A tryptophan on a strand, with hydrophobic neighbours and acidic residues beyond them, marks this site on a bacterial DUF2147 domain-containing protein.

The target sequence is: MYKQIFMTLIFSVFFGFISRAQQAAIIGKWKTPDKDIIEFYAEGAVFTARQISAETEKDKGNNNKIIAKELKLTAAKVFEGIVIDPKDNKTYHGRFTVNGADTELNLKVKWGILSFNETWTRVN

The starting design, a 67-residue helical minibinder, is: SAWEAAKRLLEAIADEDSEEVKEIVANNREALEELLEEFKEEQEQDTGQIISKYRKKAIKILEKQLQ

This is the structural model for those sequences.
């Protein structure tokens, strides 16, 4: 009895770590094609992204601004929520997809019936 | 519409279908030229950076294909 309960509890904790690691796939720092560094972090039940550095002087003004919020896991390694333009605070629906190797993050944003995407690379 | 023609054009470019690109331009030149001018005007008025970035790419693509 107790051995089966103990093994079940250990297995449940291990499964919980695997699940959080999958949700954590977006967590960390990513470099945009413009070489800005964006950090994603957990904030309660959702994920938030903040610009933490920029290569060019014109983009440094966006440092510390929230550029994505209310991101939720919607499929394996897919996170959806609100993308915020740091310059004018307009908002868009964004879909972030982490690749199988956890090295790339694809952002897809819709503009009317057009859609555009770009790939960000993980920074260690 | 011009937006539908632009969507088809961008998709054909992504698929590397040069014959479809030529056909879309040939059949929709005036609509695409009008959209290009609209994008240029909107670009001058844009207060943000996200759509501005994508519109700049679309402008460059349209200019290249409509030259």
């Amino acid at each position: 009895m107790y051995k089966q309960i103990f093994m079940t509890l250990i297995f449940s904790v291990f499964f919980g770590f695997i699940s959080r690691a999958q949700q954590a796939a977006i967590i960390g720092k990513w470099k945009t094609p413009d070489k800005d560094i964006i950090e994603f972090y957990a904030e309660g039940a959702v994920f938030t992204a903040r610009q933490i550095s920029a290569e060019t002087e014109k983009d440094k003004g966006n440092n510390n601004k929230i550029i994505a919020k209310e991101l939720k896991l919607t499929a394996a390694k897919v996170f959806e929520g609100i993308v915020i333009d740091p310059k004018d605070n307009k908002t868009y629906h964004g879909r972030f997809t982490v690749n199988g190797a956890d090295t790339e993050l694809n952002l897809k944003v819709k503009w009317g019936i057009l859609s555009f995407n770009e790939t960000w690379t993980r920074v260690n | 519409s011009a937006w539908e023609a632009a969507k088809r054009l961008l998709e054909a470019i992504a698929d590397e279908d040069s014959e479809e690109v030529k056909e879309i331009v040939a059949n929709n030149r005036e609509a695409l030229e009008e959209l290009l001018e609209e994008f240029k005007e909107e670009q001058e008025q844009d207060t943000g950076q996200i759509i501005s970035k994508y519109r700049k790419k679309a402008i460059k693509i349209l200019e290249k294909q409509l030259q």

No experiment stands behind these structures or outcomes; all are computed predictions. Each trial mutates the binder's parent sequence, the best design so far, and only an improvement replaces it.

What's the verdict on p.Gln49Lys, at a loop glutamine that hydrogen-bonds to target Asn62 and rests against Pro86 and Lys87?

Neutral: predicted binding is unchanged. Lysine keeps the backbone bond to target Asp85 and trades the Asn62 and Pro86 contacts for salt bridges to Asp36 and Asp59, apparently an even exchange.

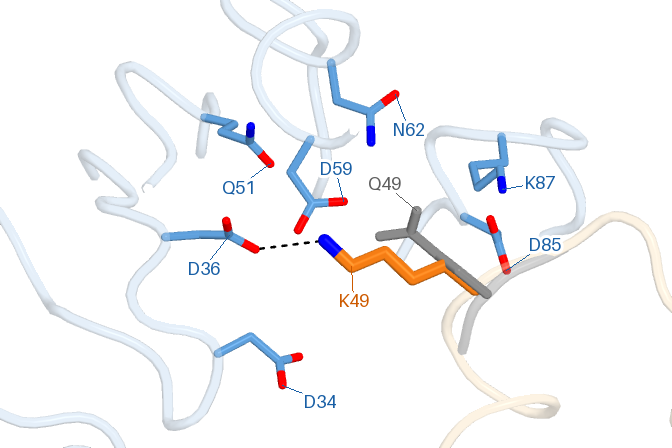
Around p.Gln49Lys, the old side chain is gray, the new one orange, and target residues including Asp36, Asp59 and Asn62 blue. Here and below, any dashes link polar atoms that lie close in one sampled model; the discussion ignores those that don't recur across predictions.

Binder Asp46 lies in the loop near the like-charged target Asp88, and Tyr54, on helix 3, meets target Val109 and Phe116. Do p.Asp46Met and p.Tyr54His cost us anything?

Yes, predicted binding weakens. Methionine finds no steady partner, histidine keeps only Phe116, and binder Gly48 loses its backbone bond to Asp88. Either mutation could be responsible.

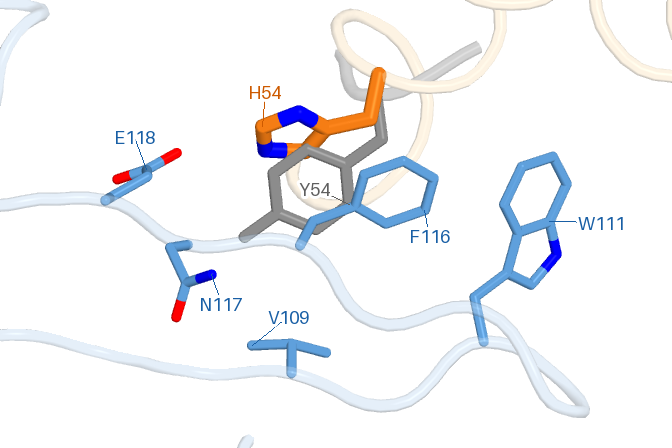
The p.Tyr54His mutation is shown with target Val109, Phe116 and Glu118.

Would p.Trp3Glu be a step backward, given that this helix 1 tryptophan lies against target Trp111, Ile113 and Leu114?

No, the prediction is more like standing still. Glutamate touches only Ile113, and binder Leu10 loses Leu114, so this packing seems dispensable.

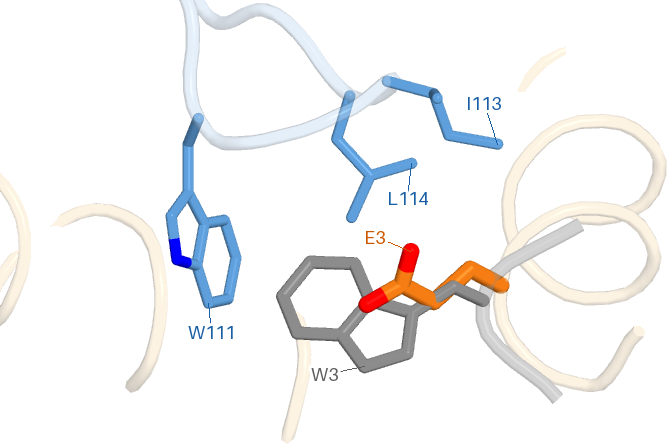
Target Trp111, Ile113 and Leu114 appear beside p.Trp3Glu.

Leu10 on binder helix 1 contacts target Leu114 and Phe116, while Phe39 on helix 2 meets target Trp111. Does the binder attach better after p.Leu10Phe and p.Phe39His?

No, it is predicted to attach less well. Phe10 keeps only Leu114, and His39 has no lasting contact. Lost hydrophobic packing may explain this, though the mutations cannot be separated.

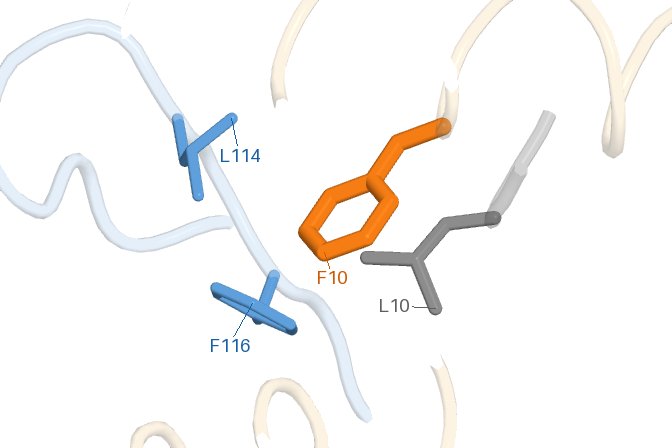
The p.Leu10Phe mutation is drawn with target Leu114 and Phe116.

What's the verdict on p.Tyr54Trp, which enlarges the ring lying against target Val109 and Phe116?

Neutral, with modelled binding about the same. Tryptophan keeps Phe116 and exchanges Val109 for target Asn117, suggesting that the larger ring fits but adds little.

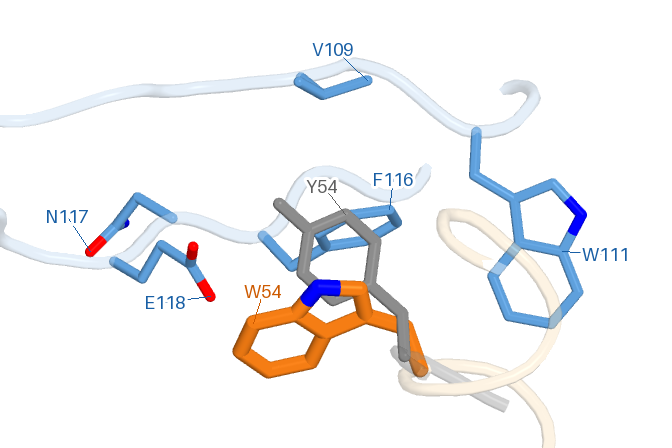
Target Val109, Phe116 and Asn117 accompany p.Tyr54Trp.

Binder Phe39 rests on target Trp111, and Lys53, on helix 3, forms salt bridges with target Asp34 and Glu118. Do p.Phe39Gly and p.Lys53Met cost any binding?

Yes, the predicted loss is large. The binder can no longer be placed reliably, so its contacts are unknown. Lost aromatic packing, lost charge pairing and a helix loosened by glycine could each contribute.

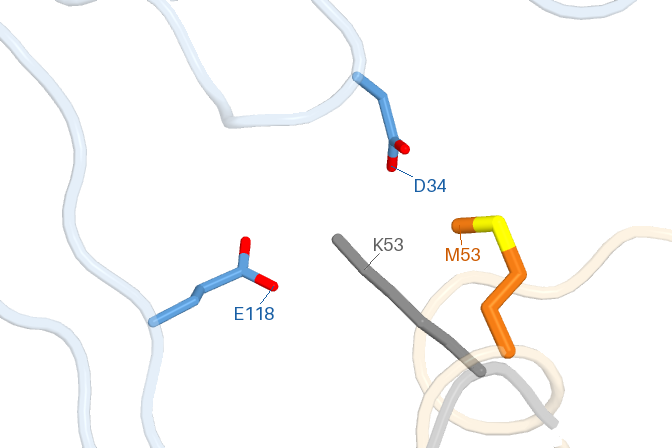
With the variant laid onto the earlier pose, p.Lys53Met appears beside target Asp34 and Glu118.

Would p.Leu10Gln set the binder back, replacing the leucine that touches target Leu114 and Phe116?

No, predicted binding stays level. Glutamine hydrogen-bonds to the backbone of target Ser115, perhaps offsetting the lost packing, which includes that of binder Lys7 against Leu114.

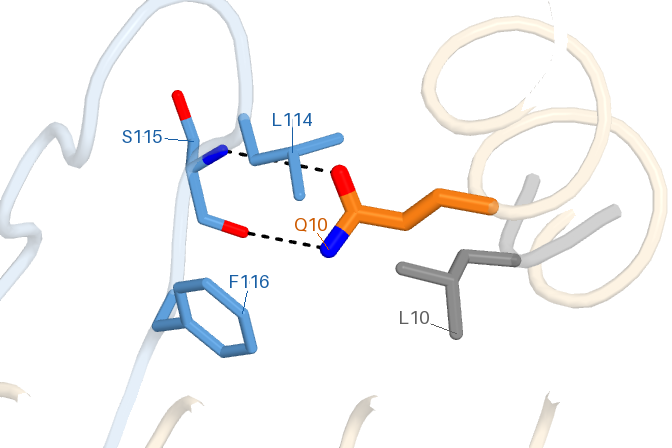
The p.Leu10Gln mutation is shown with target Leu114, Ser115 and Phe116.

Ile51 on binder helix 3 nestles against target Tyr92 and Trp111. Could you say whether the binder attaches better after p.Ile51Val?

No, it is expected to attach about as before. Valine reaches both rings, so the extra methyl group appears unnecessary.

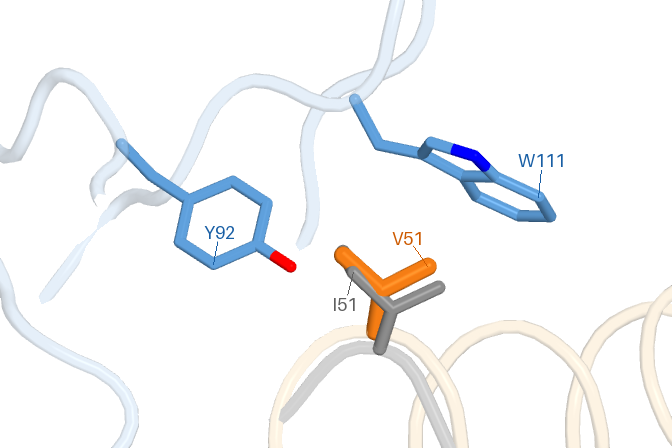
Target Tyr92 and Trp111 are drawn with p.Ile51Val.

Leu35 on binder helix 2 has no steady target contact, while Thr47 in the loop hydrogen-bonds to target Asp88. What's the verdict on p.Leu35Ala with p.Thr47Lys?

Favourable: predicted binding improves, and both mutations enter the parent sequence. Ala35 stays off the interface, and Lys47 only grazes target Lys87 and Asp88. Elsewhere, binder Phe39 gains target Leu114, Glu42 hydrogen-bonds to target Trp111, and Tyr54 reaches target Glu118. A subtle resettling or a positive charge near Asp88 may help, but neither mutation is tested alone.

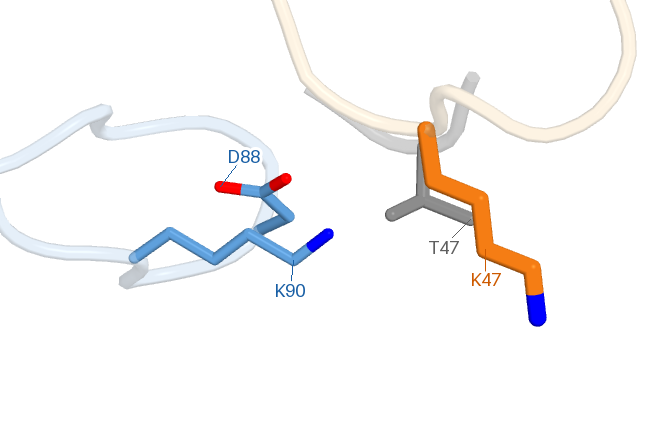
The p.Thr47Lys mutation appears with target Asp88 and Lys90.

Does p.Arg55Met cost us anything, where the helix 3 arginine lies against target Trp111?

Yes, modelled binding drops. Methionine still touches Trp111, but binder Phe39 loses that ring and Glu42 trades its hydrogen bond for packing. Arginine may supply a cation–π attraction or organise its neighbours.

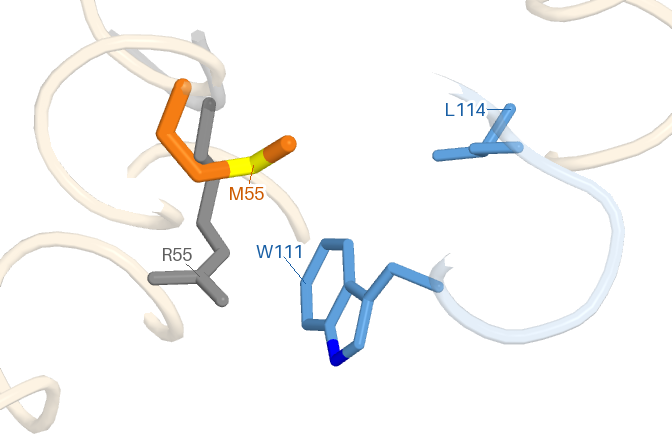
Target Trp111 and Leu114 accompany p.Arg55Met.

Would p.Lys7Gly be a step backward, removing a helix 1 side chain that meets target Ile113 and Leu114?

No, the prediction hardly moves. Glycine merely brushes Leu114, again suggesting that individual helix 1 contacts contribute little.

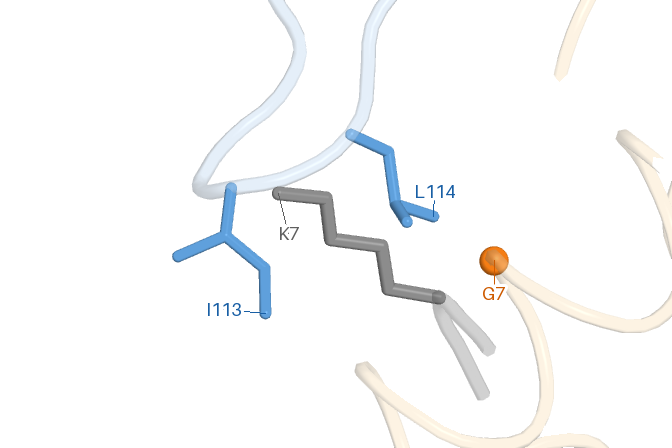
The p.Lys7Gly mutation is drawn with target Ile113 and Leu114.

Binder Tyr54 now touches target Phe116 and Glu118, hydrogen-bonding to the latter. Does the binder attach better after p.Tyr54His alone?

Yes, it is predicted to attach better, and His54 joins the parent sequence. Histidine makes the same contacts, so these do not explain the gain. Its earlier setback comes with p.Asp46Met and a different parent sequence, either of which could account for the contrast.

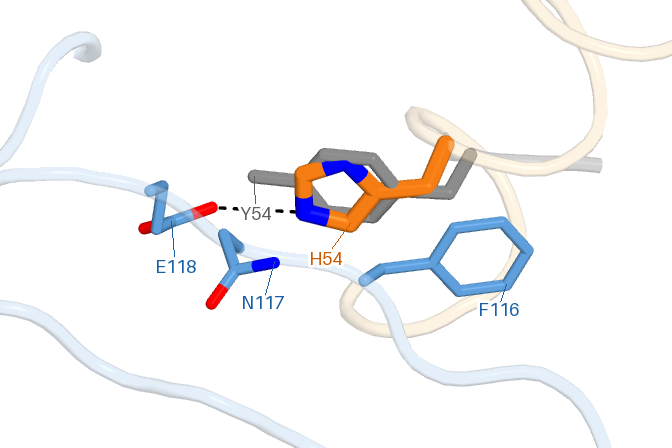
Target Phe116, Asn117 and Glu118 appear with p.Tyr54His.

Ala6 on binder helix 1 lacks a steady partner, while Ile50 in the loop touches target Asp85 and Val109 and forms a backbone bond with Asp85. What's the verdict on p.Ala6Leu with p.Ile50Leu?

Unfavourable, with weaker predicted binding. Leu50 keeps those contacts and adds target Tyr92, and Leu6 skims target Leu114. However, binder Trp3 loses target Trp111 and Glu4 loses target Ile113, so one or both leucines may disturb the fit.

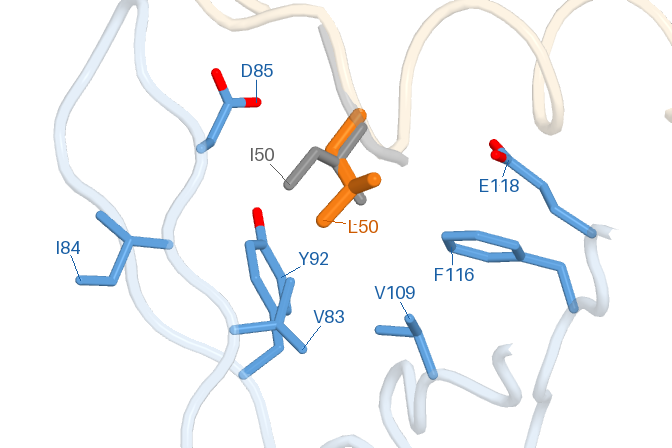
The p.Ile50Leu mutation is shown with target Asp85, Tyr92 and Val109.

Binder Phe39 now meets target Trp111 and Leu114, whereas Lys57 on helix 3 has no lasting contact. Do p.Phe39Leu and p.Lys57Arg cost any binding?

No cost; predicted binding holds. Leu39 keeps Trp111 and Arg57 remains unengaged, suggesting that a nonaromatic hydrophobic residue can serve at position 39.

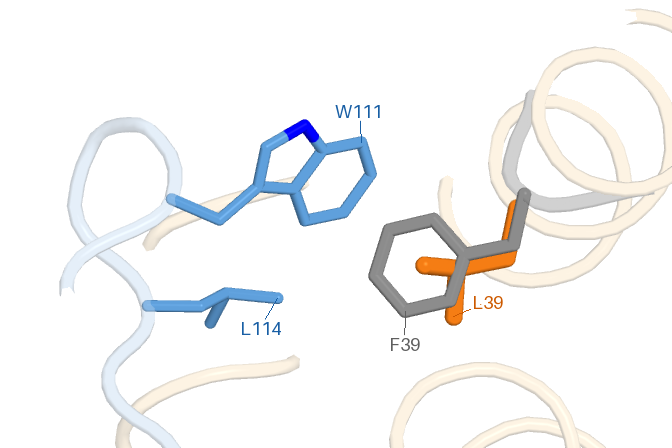
Target Trp111 and Leu114 are drawn with p.Phe39Leu.

Would p.Gln43Glu be a step backward, at a helix 2 position without steady target contact?

Yes, computed binding worsens. Glu43 also has no partner, and binder Glu42 regains its hydrogen bond to target Trp111, so contacts do not explain the loss. Added negative charge may suit this partly acidic site poorly.

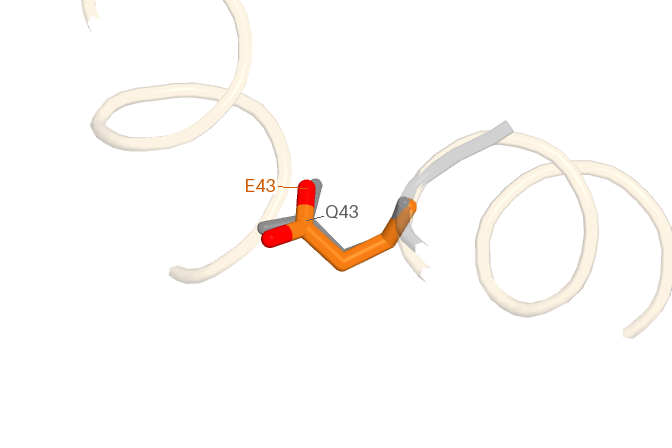
The p.Gln43Glu mutation has no target residue near enough to draw.

Glu42 on binder helix 2 rests on target Trp111, and His54 engages target Phe116 and Glu118. Could you say whether p.Glu42Val and p.His54Trp make the binder attach better?

No, it is predicted to attach far less well. The pose shifts: Val42 meets target Asp88, Trp54 leaves Glu118 to lie among target Tyr92, Trp111, Leu114 and Phe116, and binder Ile51 loses Phe116. Since Trp54 is tolerated earlier, its bulk alone is an unlikely explanation; Val42 or the changed context may matter.

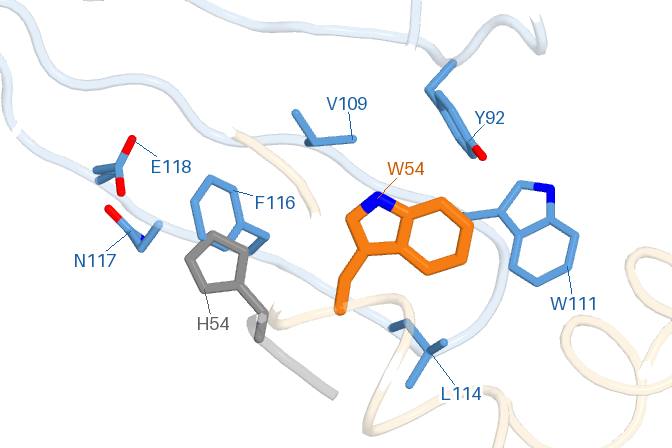
Target Tyr92, Trp111, Leu114 and Phe116 accompany p.His54Trp.

What's the verdict on p.Arg55Ile, replacing the arginine beside target Trp111 with a branched hydrocarbon?

Unfavourable: predicted binding weakens. Isoleucine still touches Trp111, but binder His54 loses its packing and hydrogen bond with target Glu118. As with methionine, hydrophobic contact seems unable to replace arginine.

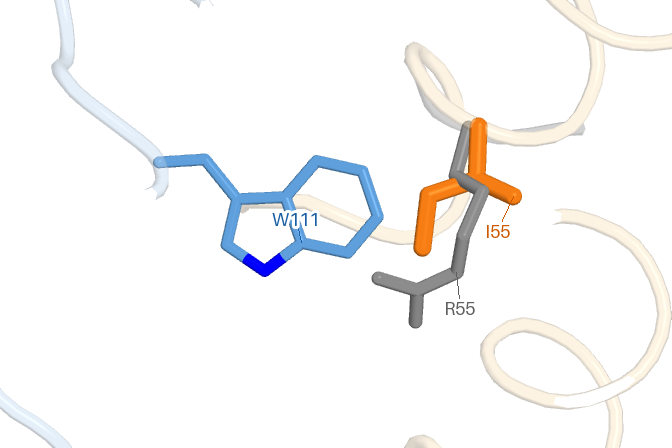
The p.Arg55Ile mutation appears beside target Trp111.

The best design carries p.Leu35Ala, p.Thr47Lys and p.Tyr54His. It is predicted to bind far better than the start, with a confidently modelled interface.

Its sequence is: SAWEAAKRLLEAIADEDSEEVKEIVANNREALEEALEEFKEEQEQDKGQIISKHRKKAIKILEKQLQ

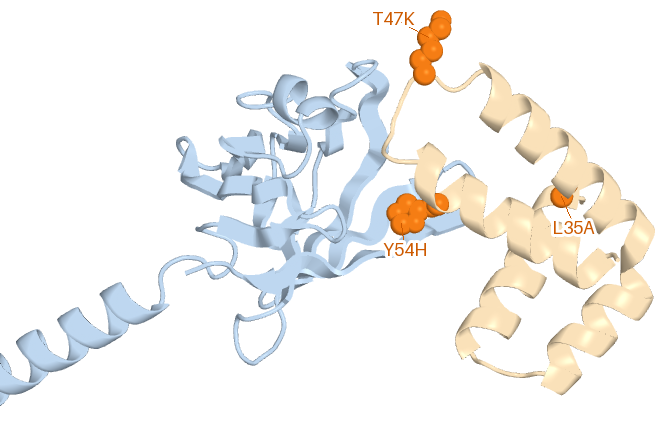
The final complex shows the target in pale blue, the binder in pale orange and the mutated side chains as orange spheres.

What does this target want from a binder?

The predictions favour surrounding target Trp111 with hydrophobic side chains at binder positions 39 and 51, where leucine and valine respectively are tolerated, and arginine at 55. They favour histidine over tyrosine at 54, against target Phe116 and Glu118, once Ala35 and Lys47 are present. The best model also keeps backbone bonds from binder residues 48–50 to target Asp85 and Asp88, salt bridges from Lys53 to target Asp34 and Glu118, and Glu42 against target Trp111, though none is tested in isolation.

Binder positions 3, 7 and 10 each tolerate a less hydrophobic or smaller residue, and 49 accepts lysine. The predictions discourage hydrophobic replacements for Arg55, glutamate at 43 and paired leucines at 6 and 50. Above all, they disfavour stripping Phe39 together with the charge of Lys53, or combining Val42 with Trp54.